Researcher: The target is a peptidase M48 domain-containing protein from Bacillaceae, possibly just one domain of it: MKDYSGVLHSIVRRLQKQASMNVPIQLTDYFPGERLIGGKYSLETNMITIYMEEVRKQCILLFGSDDHLNDYFTVIVAHELGHAADRSLVLLAKERSSTRCVNKKRQLSIIIEDNAWKFAMKLIPELSHILVTVRNQSMDLYGEREIIQ

The starting design is a 65-residue minibinder: NMSIMDQIRKLMERMQQADDPKERQRLFEKILKLIDMLAGGDDDDDDDDENDNPDEVEFRLKKKQ

Computed backbone of the complex, before any changes:
């Protein structure tokens, strides 16, 4: 297992302290699938996993370089802490898994993500410019609804 | 004039703050009705990239193709 820099670990500790949360945050290299996944929150284990090489790929995809990787990492961790702090997540995720309606699944995903982004914005308002860009791009995954102009 | 999503957001905030399980359930049921209004017009979607595991949520971006 790769040992990550002290800067990344200090960011994690700072955010955990700011959020008053003890949720474990594991840093690892790669997501073991085809989807571009920068982070994950597990309701079962109450654990956050960050996939640092996927995070770097996401950062380059969104901003053209990894010059602001530490700020991007901060945004992603704050977002995952938002899931861990979301008292409605269990109910929302269960409803999403149980419905057969594709449109309802998408609306539930939007709401789950919106809750996490609202938390992140409150936690790290100093990075709001990066956070808004990341949120908008991530929400495009769910926003295949008609936007007619 | 408040959008359905804005109404959901306000109910979510109330639900996050509520300690009474009955009130939390009542608020969640209101939220579900509003979600059903947003979801109207059910269509199958062949692009199924969503993680259906109820025990996980992922931060994902689409790959550039």
């Amino acid at each position: 297992m790769k040992d990550y820099s002290g800067v990344l670990h200090s960011i994690v500790r700072r955010l955990q302290k700011q959020a008053s949360m003890n949720v474990p945050i594991q840093l690892t290299d790669y997501f073991p699938g085809e989807r571009l996944i920068g982070g994950k929150y597990s309701l079962e284990t109450n654990m956050i996993t960050i996939y640092m090489e996927e995070v770097r790929k996401q950062c380059i995809l969104l901003f053209g370089s990894d010059d602001h990787l530490n700020d991007y990492f901060t945004v992603i961790v704050a977002h995952e802490l938002g899931h861990a702090a979301d008292r409605s997540l269990v109910l929302l995720a269960k409803e999403r898994s149980s419905t057969r309606c594709v449109n309802k699944k998408r609306q539930l995903s939007i709401i789950i993500e919106d809750n996490a982004w609202k938390f992140a914005m409150k936690l790290i308002p100093e990075l709001s410019h990066i956070l808004v860009t990341v949120r908008n791009q991530s929400m495009d995954l769910y926003g295949e609804r008609e936007i007619i102009q | 004039n408040m959008s359905i999503m804005d109404q959901i957001r306000k109910l979510m905030e109330r639900m996050q703050q509520a300690d009474d399980p009955k009130e939390r359930q009542r608020l969640f049921e209101k939220i579900l009705k509003l979600i059903d209004m947003l979801a109207g017009g059910d269509d199958d979607d062949d692009d199924d990239d969503e993680n259906d595991n109820p025990d996980e949520v992922e931060f994902r971006l689409k790959k550039k193709q």

What does the site look like?

Modeller: The binder's two helices lie against a largely helical patch that includes target Ser88, Leu92 and Ile111. An acidic loop leads to a short strand that pairs with the target's backbone around Gly38 to Tyr41, placing binder Phe59 among target Ile76, His79 and Trp117. All structures and binding outcomes here are predictions, with no affinity measurements behind them.

Researcher: What does L38N/E56Y do?

Modeller: It is predicted to be neutral, so the starting design stays. Binder Asn38 hydrogen-bonds to target Gln107, where leucine packed. Binder Tyr56 still rests against target Lys40 but gives up the salt bridge.

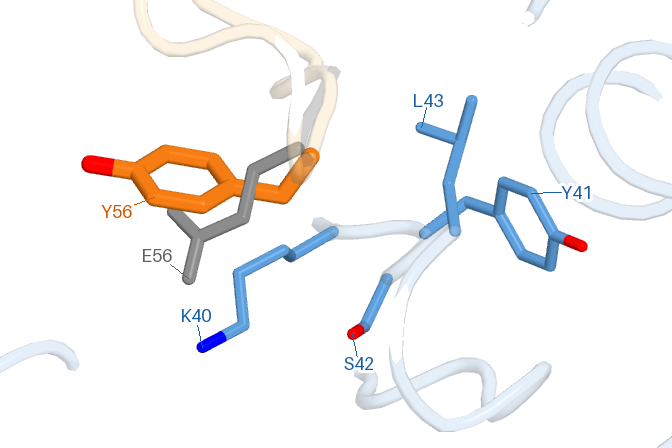
E56Y near target Lys40 and Tyr41, with the old side chain gray, the new one orange and target residues blue. Only one of the repeated predictions is pictured each time, with dashes for its possible hydrogen bonds; the description keeps to bonds found in a majority of the models.

Researcher: And D55F/E56Q?

Modeller: That is expected to hurt badly. Binder Asp55 pairs with the backbone of target Leu43, and binder Glu56 forms the bridge to target Lys40. The mutant cannot be placed reliably, so the cause is unclear.

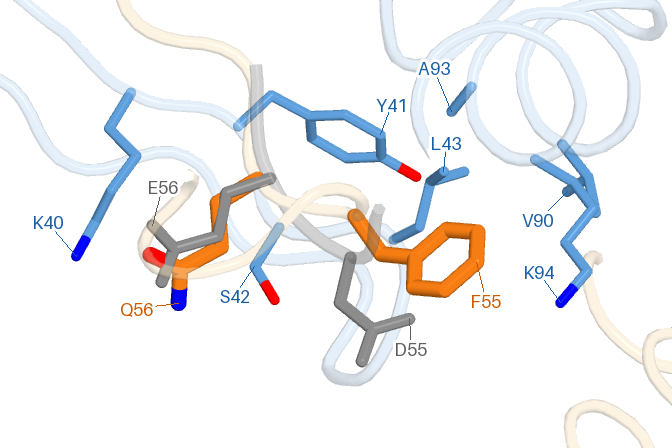
D55F/E56Q with target Lys40, Leu43 and Ala93.

Researcher: How does L38E/G40Y/L61W fare?

Modeller: It is expected to be a weaker binder. Binder Glu38 still meets target Gln107, and binder Tyr40 finds no steady partner. At binder position 61, tryptophan loses leucine's backbone bond to target Leu36 and its packing on target Ser138, perhaps because the ring is too bulky.

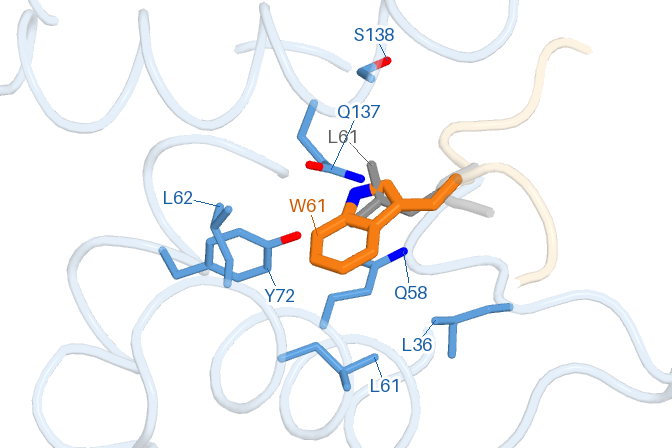
L61W among target Leu36, Gln58, Leu62 and Ser138.

Researcher: What about D49G/L61K?

Modeller: The pair is predicted to be severely damaging, and yields no trustworthy structure. Binder Asp49 only grazes target Arg35, while binder Leu61 nestles against target Gln58 and Leu62. Putting a charge there is the likelier problem.

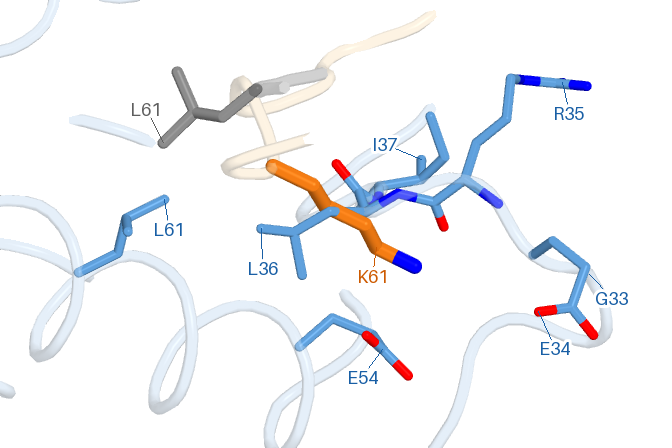
L61K laid onto the earlier design's pose, near target Arg35, Leu36 and Leu61.

Researcher: And M12Q/D45G?

Modeller: This is predicted to be advantageous, and becomes the best design so far. Binder Met12 packed against target Leu92 and Ile111; glutamine keeps the latter contact and hydrogen-bonds to target Ser88 and Asn115. Binder position 45 skims target Val102 either way, so the amide's fit to polar neighbours plausibly explains the gain, though it is not isolated.

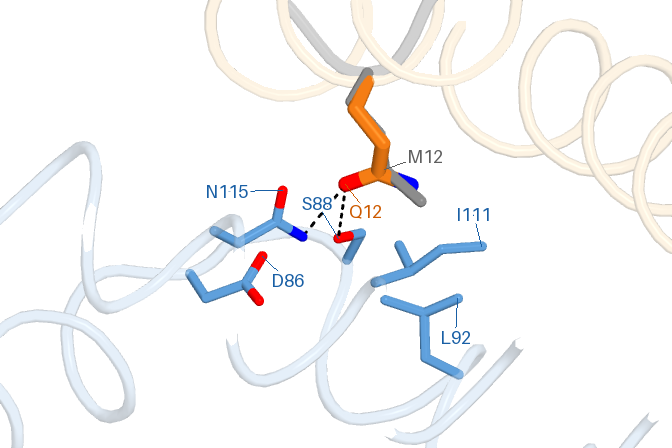
M12Q with target Ser88, Leu92, Ile111 and Asn115.

Researcher: On that background, what does L32K/L38H/R60D do?

Modeller: It is predicted to be strongly deleterious. Binder positions 32 and 38 keep their partners, target Glu95 and Gln107. Binder Asp60, however, loses arginine's packing on target Arg35, Ile37 and Leu141, and the neighbouring backbone bond to target Leu36 disappears. Packing may matter more here than opposite charges.

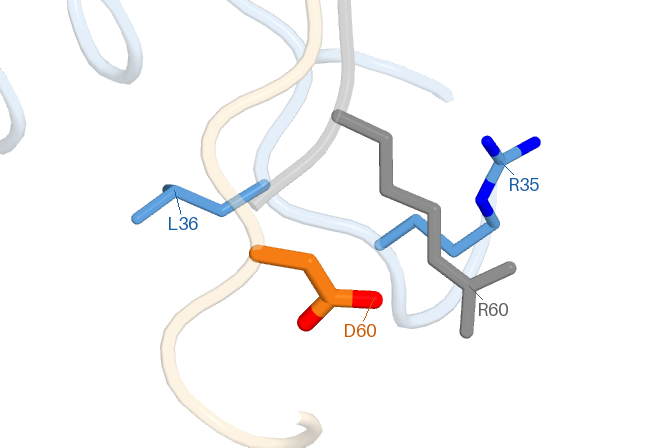
R60D near target Arg35 and Leu36, with the old binder laid onto the new pose.

Researcher: What happens with F59Q/K64P?

Modeller: A far weaker binder is expected, with no dependable pose. Glutamine probably cannot replace the binder's Phe59 ring in its largely hydrophobic pocket. Proline could also disturb the tail, where binder Lys64 touches target Leu61.

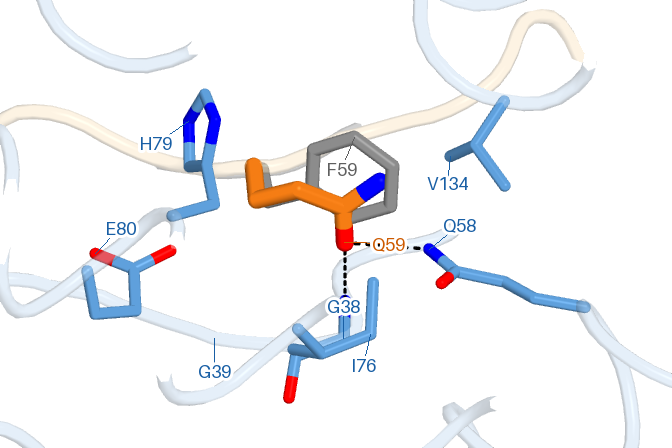
F59Q among target Ile76, His79 and Val134.

Researcher: And R24Y/Q25V/F28V?

Modeller: Together they are expected to hurt greatly. Binder Tyr24 and Val25 hardly engage the target. Shrinking binder Phe28 preserves contact with target Leu91 but not Leu92, and binder Gln12 and Gln16 lose contacts too, suggesting that the ring helps seat both helices.

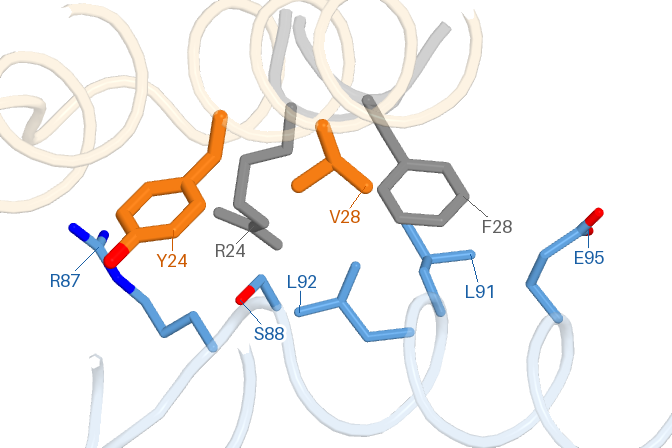
R24Y/F28V beside target Arg87, Leu91 and Leu92.

Researcher: How about Q12L/F28Y?

Modeller: It is predicted to be tolerated, without displacing the best design so far. Binder Tyr28 retains packing on target Leu91 and Leu92 and adds a hydrogen bond to the former's backbone. Binder Leu12 loses glutamine's hydrogen bonds, so gain and loss may cancel.

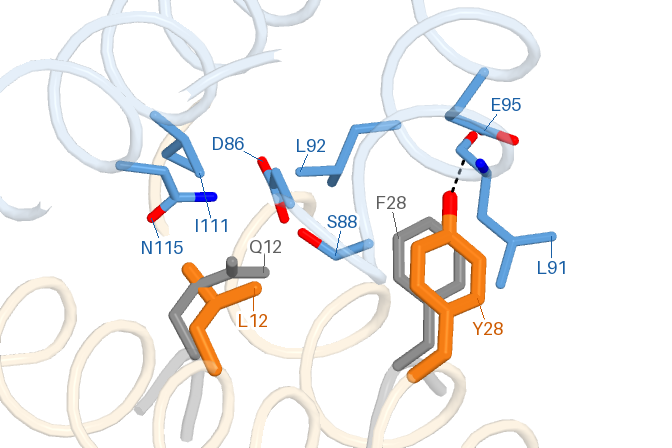
Q12L/F28Y with target Ser88, Leu91, Leu92 and Asn115.

Researcher: What does D36L/D47Y do?

Modeller: That mutant is predicted to be damaging. Binder Tyr47 packs against target Val102, which aspartate only brushed, but binder Leu36 forfeits the salt bridge to target Lys104. The lost charge pair may outweigh the new packing.

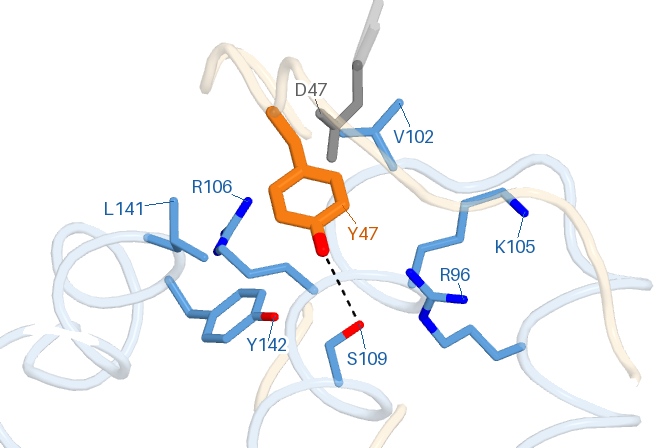
D47Y near target Val102, Lys105 and Arg106.

Researcher: And I8W/P54N?

Modeller: It is expected to be a much weaker binder, and its placement is uncertain. Binder Ile8 sits against target Ile111, and binder Pro54 against target Ser97. Crowding by tryptophan or loosening of the loop could be responsible.

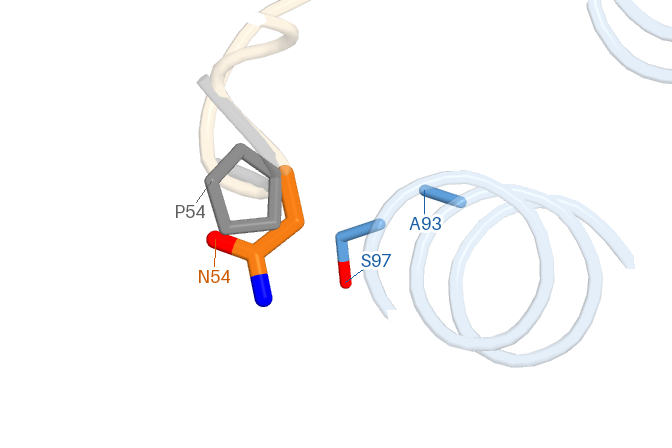
P54N beside target Ala93 and Ser97.

Researcher: What about R24M/E50V/R60Q?

Modeller: These swaps are expected to help, and all are carried forward. Binder Arg24 and Arg60 sat near like charges, target Arg87 and Arg35 respectively. Methionine now packs against the former, and glutamine hydrogen-bonds to the latter while still packing on it and target Ile37. Binder position 50 stays peripheral. Relief of repulsion is a reasonable inference.

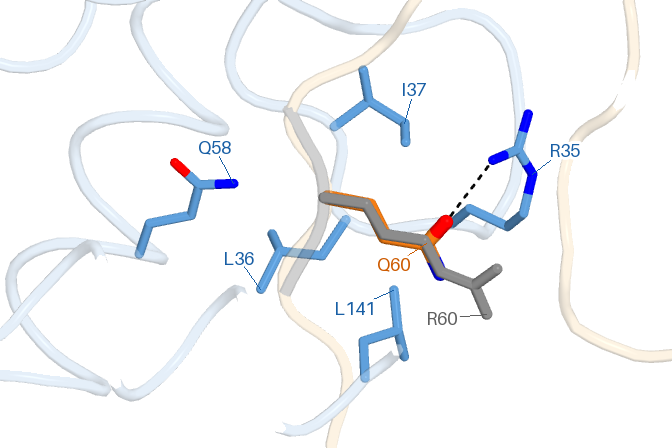
R60Q with target Arg35, Ile37 and Leu141.

Researcher: And M15F/D47L?

Modeller: The pair is predicted to be beneficial and joins the best design so far. Binder Phe15 covers target Arg87, Ser88 and Leu91, where methionine reached only the serine. Binder Leu47 turns a glancing contact into packing on target Val102 and Arg106. Either added nonpolar surface could contribute.

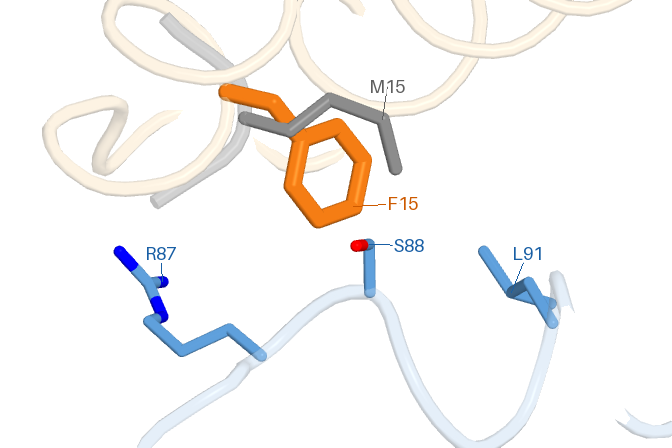
M15F beside target Arg87, Ser88 and Leu91.

Researcher: How does A39S/P54E/E58A fare?

Modeller: It is predicted to be deleterious. Binder Ser39 and Glu54 gain hydrogen bonds to target Asn103 and Ser97, but binder Ala58 loses glutamate's salt bridge to target Arg35 and its packing on target Lys40. Those losses probably dominate.

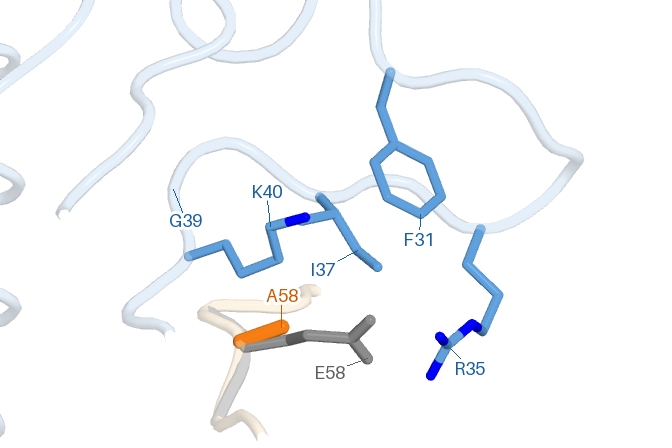
E58A near target Arg35, Ile37 and Lys40.

Researcher: What about E13D/D49E/D55K?

Modeller: The prediction is neutral, so the swaps are not kept. Binder Asp13 gains a salt bridge to target Lys118, while binder position 49 remains marginal. Binder Lys55 preserves the backbone bond to target Leu43 and removes a like-charge pairing with target Glu44. The contacts don't explain the lack of gain.

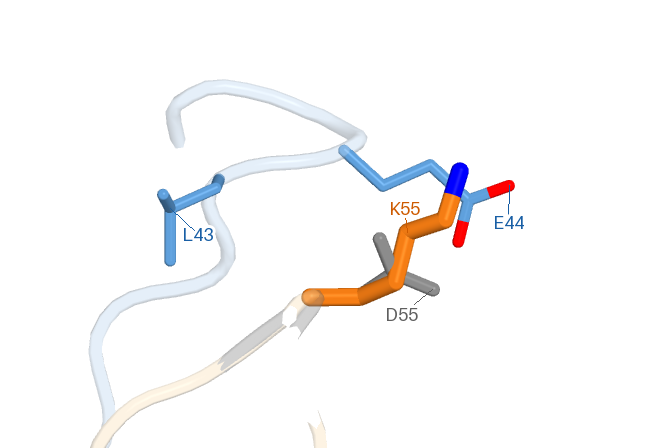
D55K beside target Leu43 and Glu44.

Researcher: And I35V/D55K?

Modeller: This is predicted to be tolerated, leaving the best design so far unchanged. Binder Val35 keeps isoleucine's contact with target Leu108 and trades target Ile111 for Lys104. Binder Lys55 again leans on target Glu44.

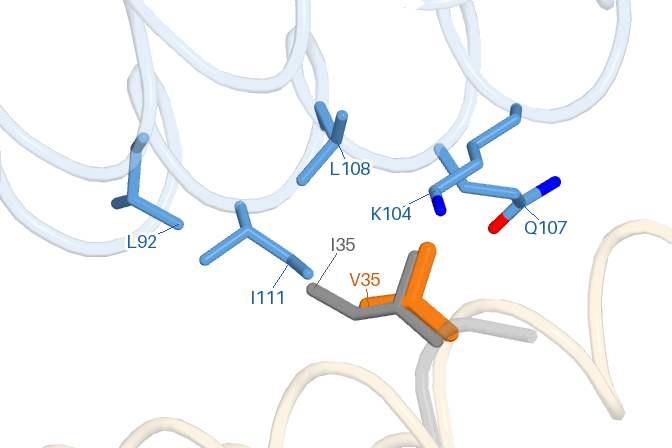
I35V among target Lys104, Leu108 and Ile111.

Researcher: What does I35L/F59M do?

Modeller: It is expected to hurt. Binder Leu35 exchanges target Ile111 for Lys104 and Gln107. Binder Met59 keeps the backbone bonds but loses the ring's packing on target Gln58, Val134 and Ser138, suggesting an underfilled pocket.

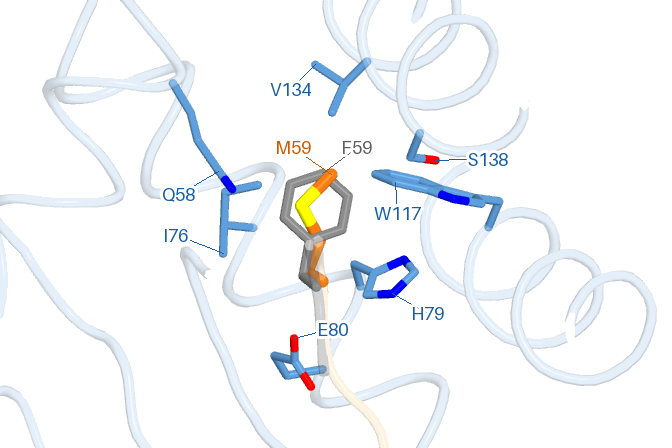
F59M among target Ile76, His79, Trp117, Val134 and Ser138.

Researcher: How about I35E/E56D?

Modeller: That is predicted to be highly damaging, with no reliable complex to inspect. Binder Glu35 would bring charge against nonpolar target Leu108 and Ile111, and the shorter binder Asp56 might reach target Lys40 poorly.

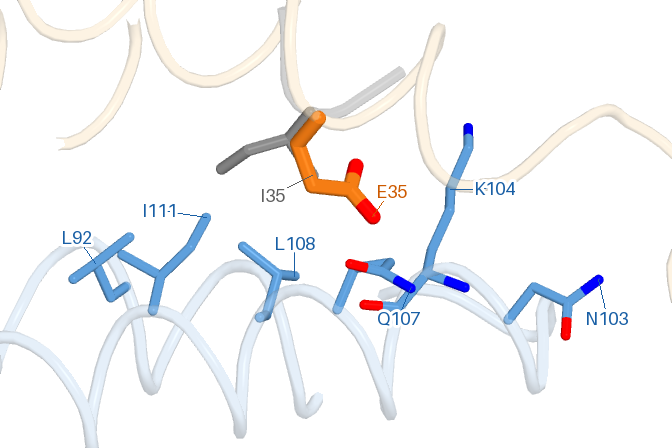
I35E near target Lys104, Leu108 and Ile111.

Researcher: And D44G/D55K?

Modeller: It is predicted to be neutral and is not adopted. Binder position 44 has no lasting target contact before or after, and binder Lys55 retains the backbone pairing with target Leu43.

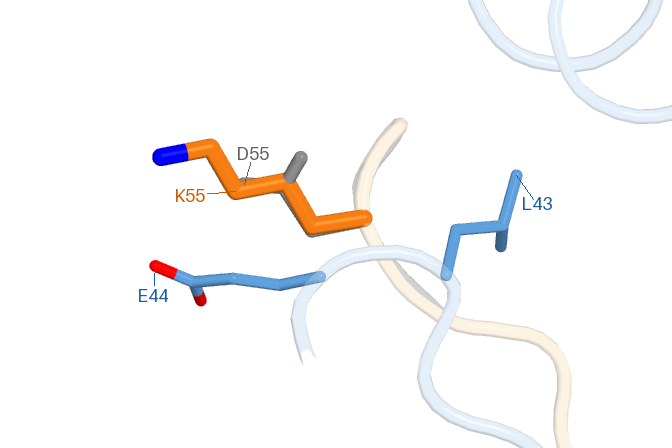
D55K with target Leu43 and Glu44.

Researcher: Which design comes out best overall?

Modeller: The one carrying M12Q/M15F/R24M/D45G/D47L/E50V/R60Q. It is expected to be a far stronger binder than the start, and its interface is modelled with confidence.

Its sequence is: NMSIMDQIRKLQERFQQADDPKEMQRLFEKILKLIDMLAGGDDDGDLDDVNDNPDEVEFQLKKKQ

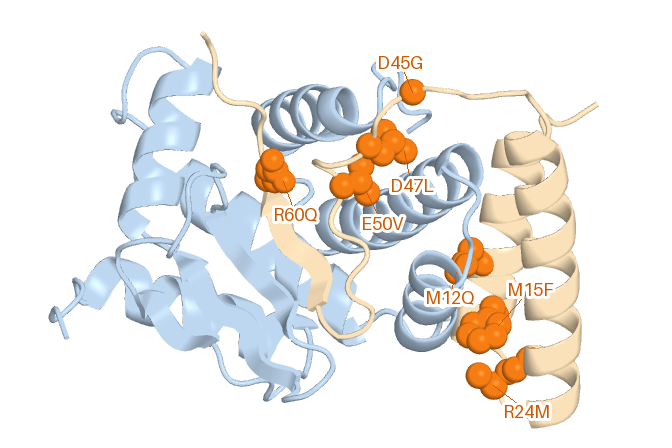
The whole final complex, with the target pale blue, the binder pale orange and side chains that differ from the start as orange spheres.

Researcher: What does this target want from a binder?

Modeller: The predictions favor a strand paired with the target's backbone, with binder Val57 against target Tyr41, binder Phe59 filling its pocket and binder Leu61 just beyond. Target Arg35 appears well served by binder Glu58 and a neutral Gln60.

On the binder's helices, they favor aromatic rings at 15 and 28 around target Leu91, an aliphatic residue at 35, and an acid at 36 for target Lys104. Binder Gln12, Met24 and the loop's Leu47 also belong to favorable combinations, although leucine at 12 is tolerated alongside Tyr28. Binder position 55 accepts either charge, perhaps because it bonds through its backbone.

The swaps all come in groups, so individual preferences remain inferences. With that caution, the predictions favor avoiding, on the binder, smaller side chains at 28, 58 or 59, charge at 35 or 61, tryptophan at 61, aspartate at 60, and arginines facing target Arg35 and Arg87.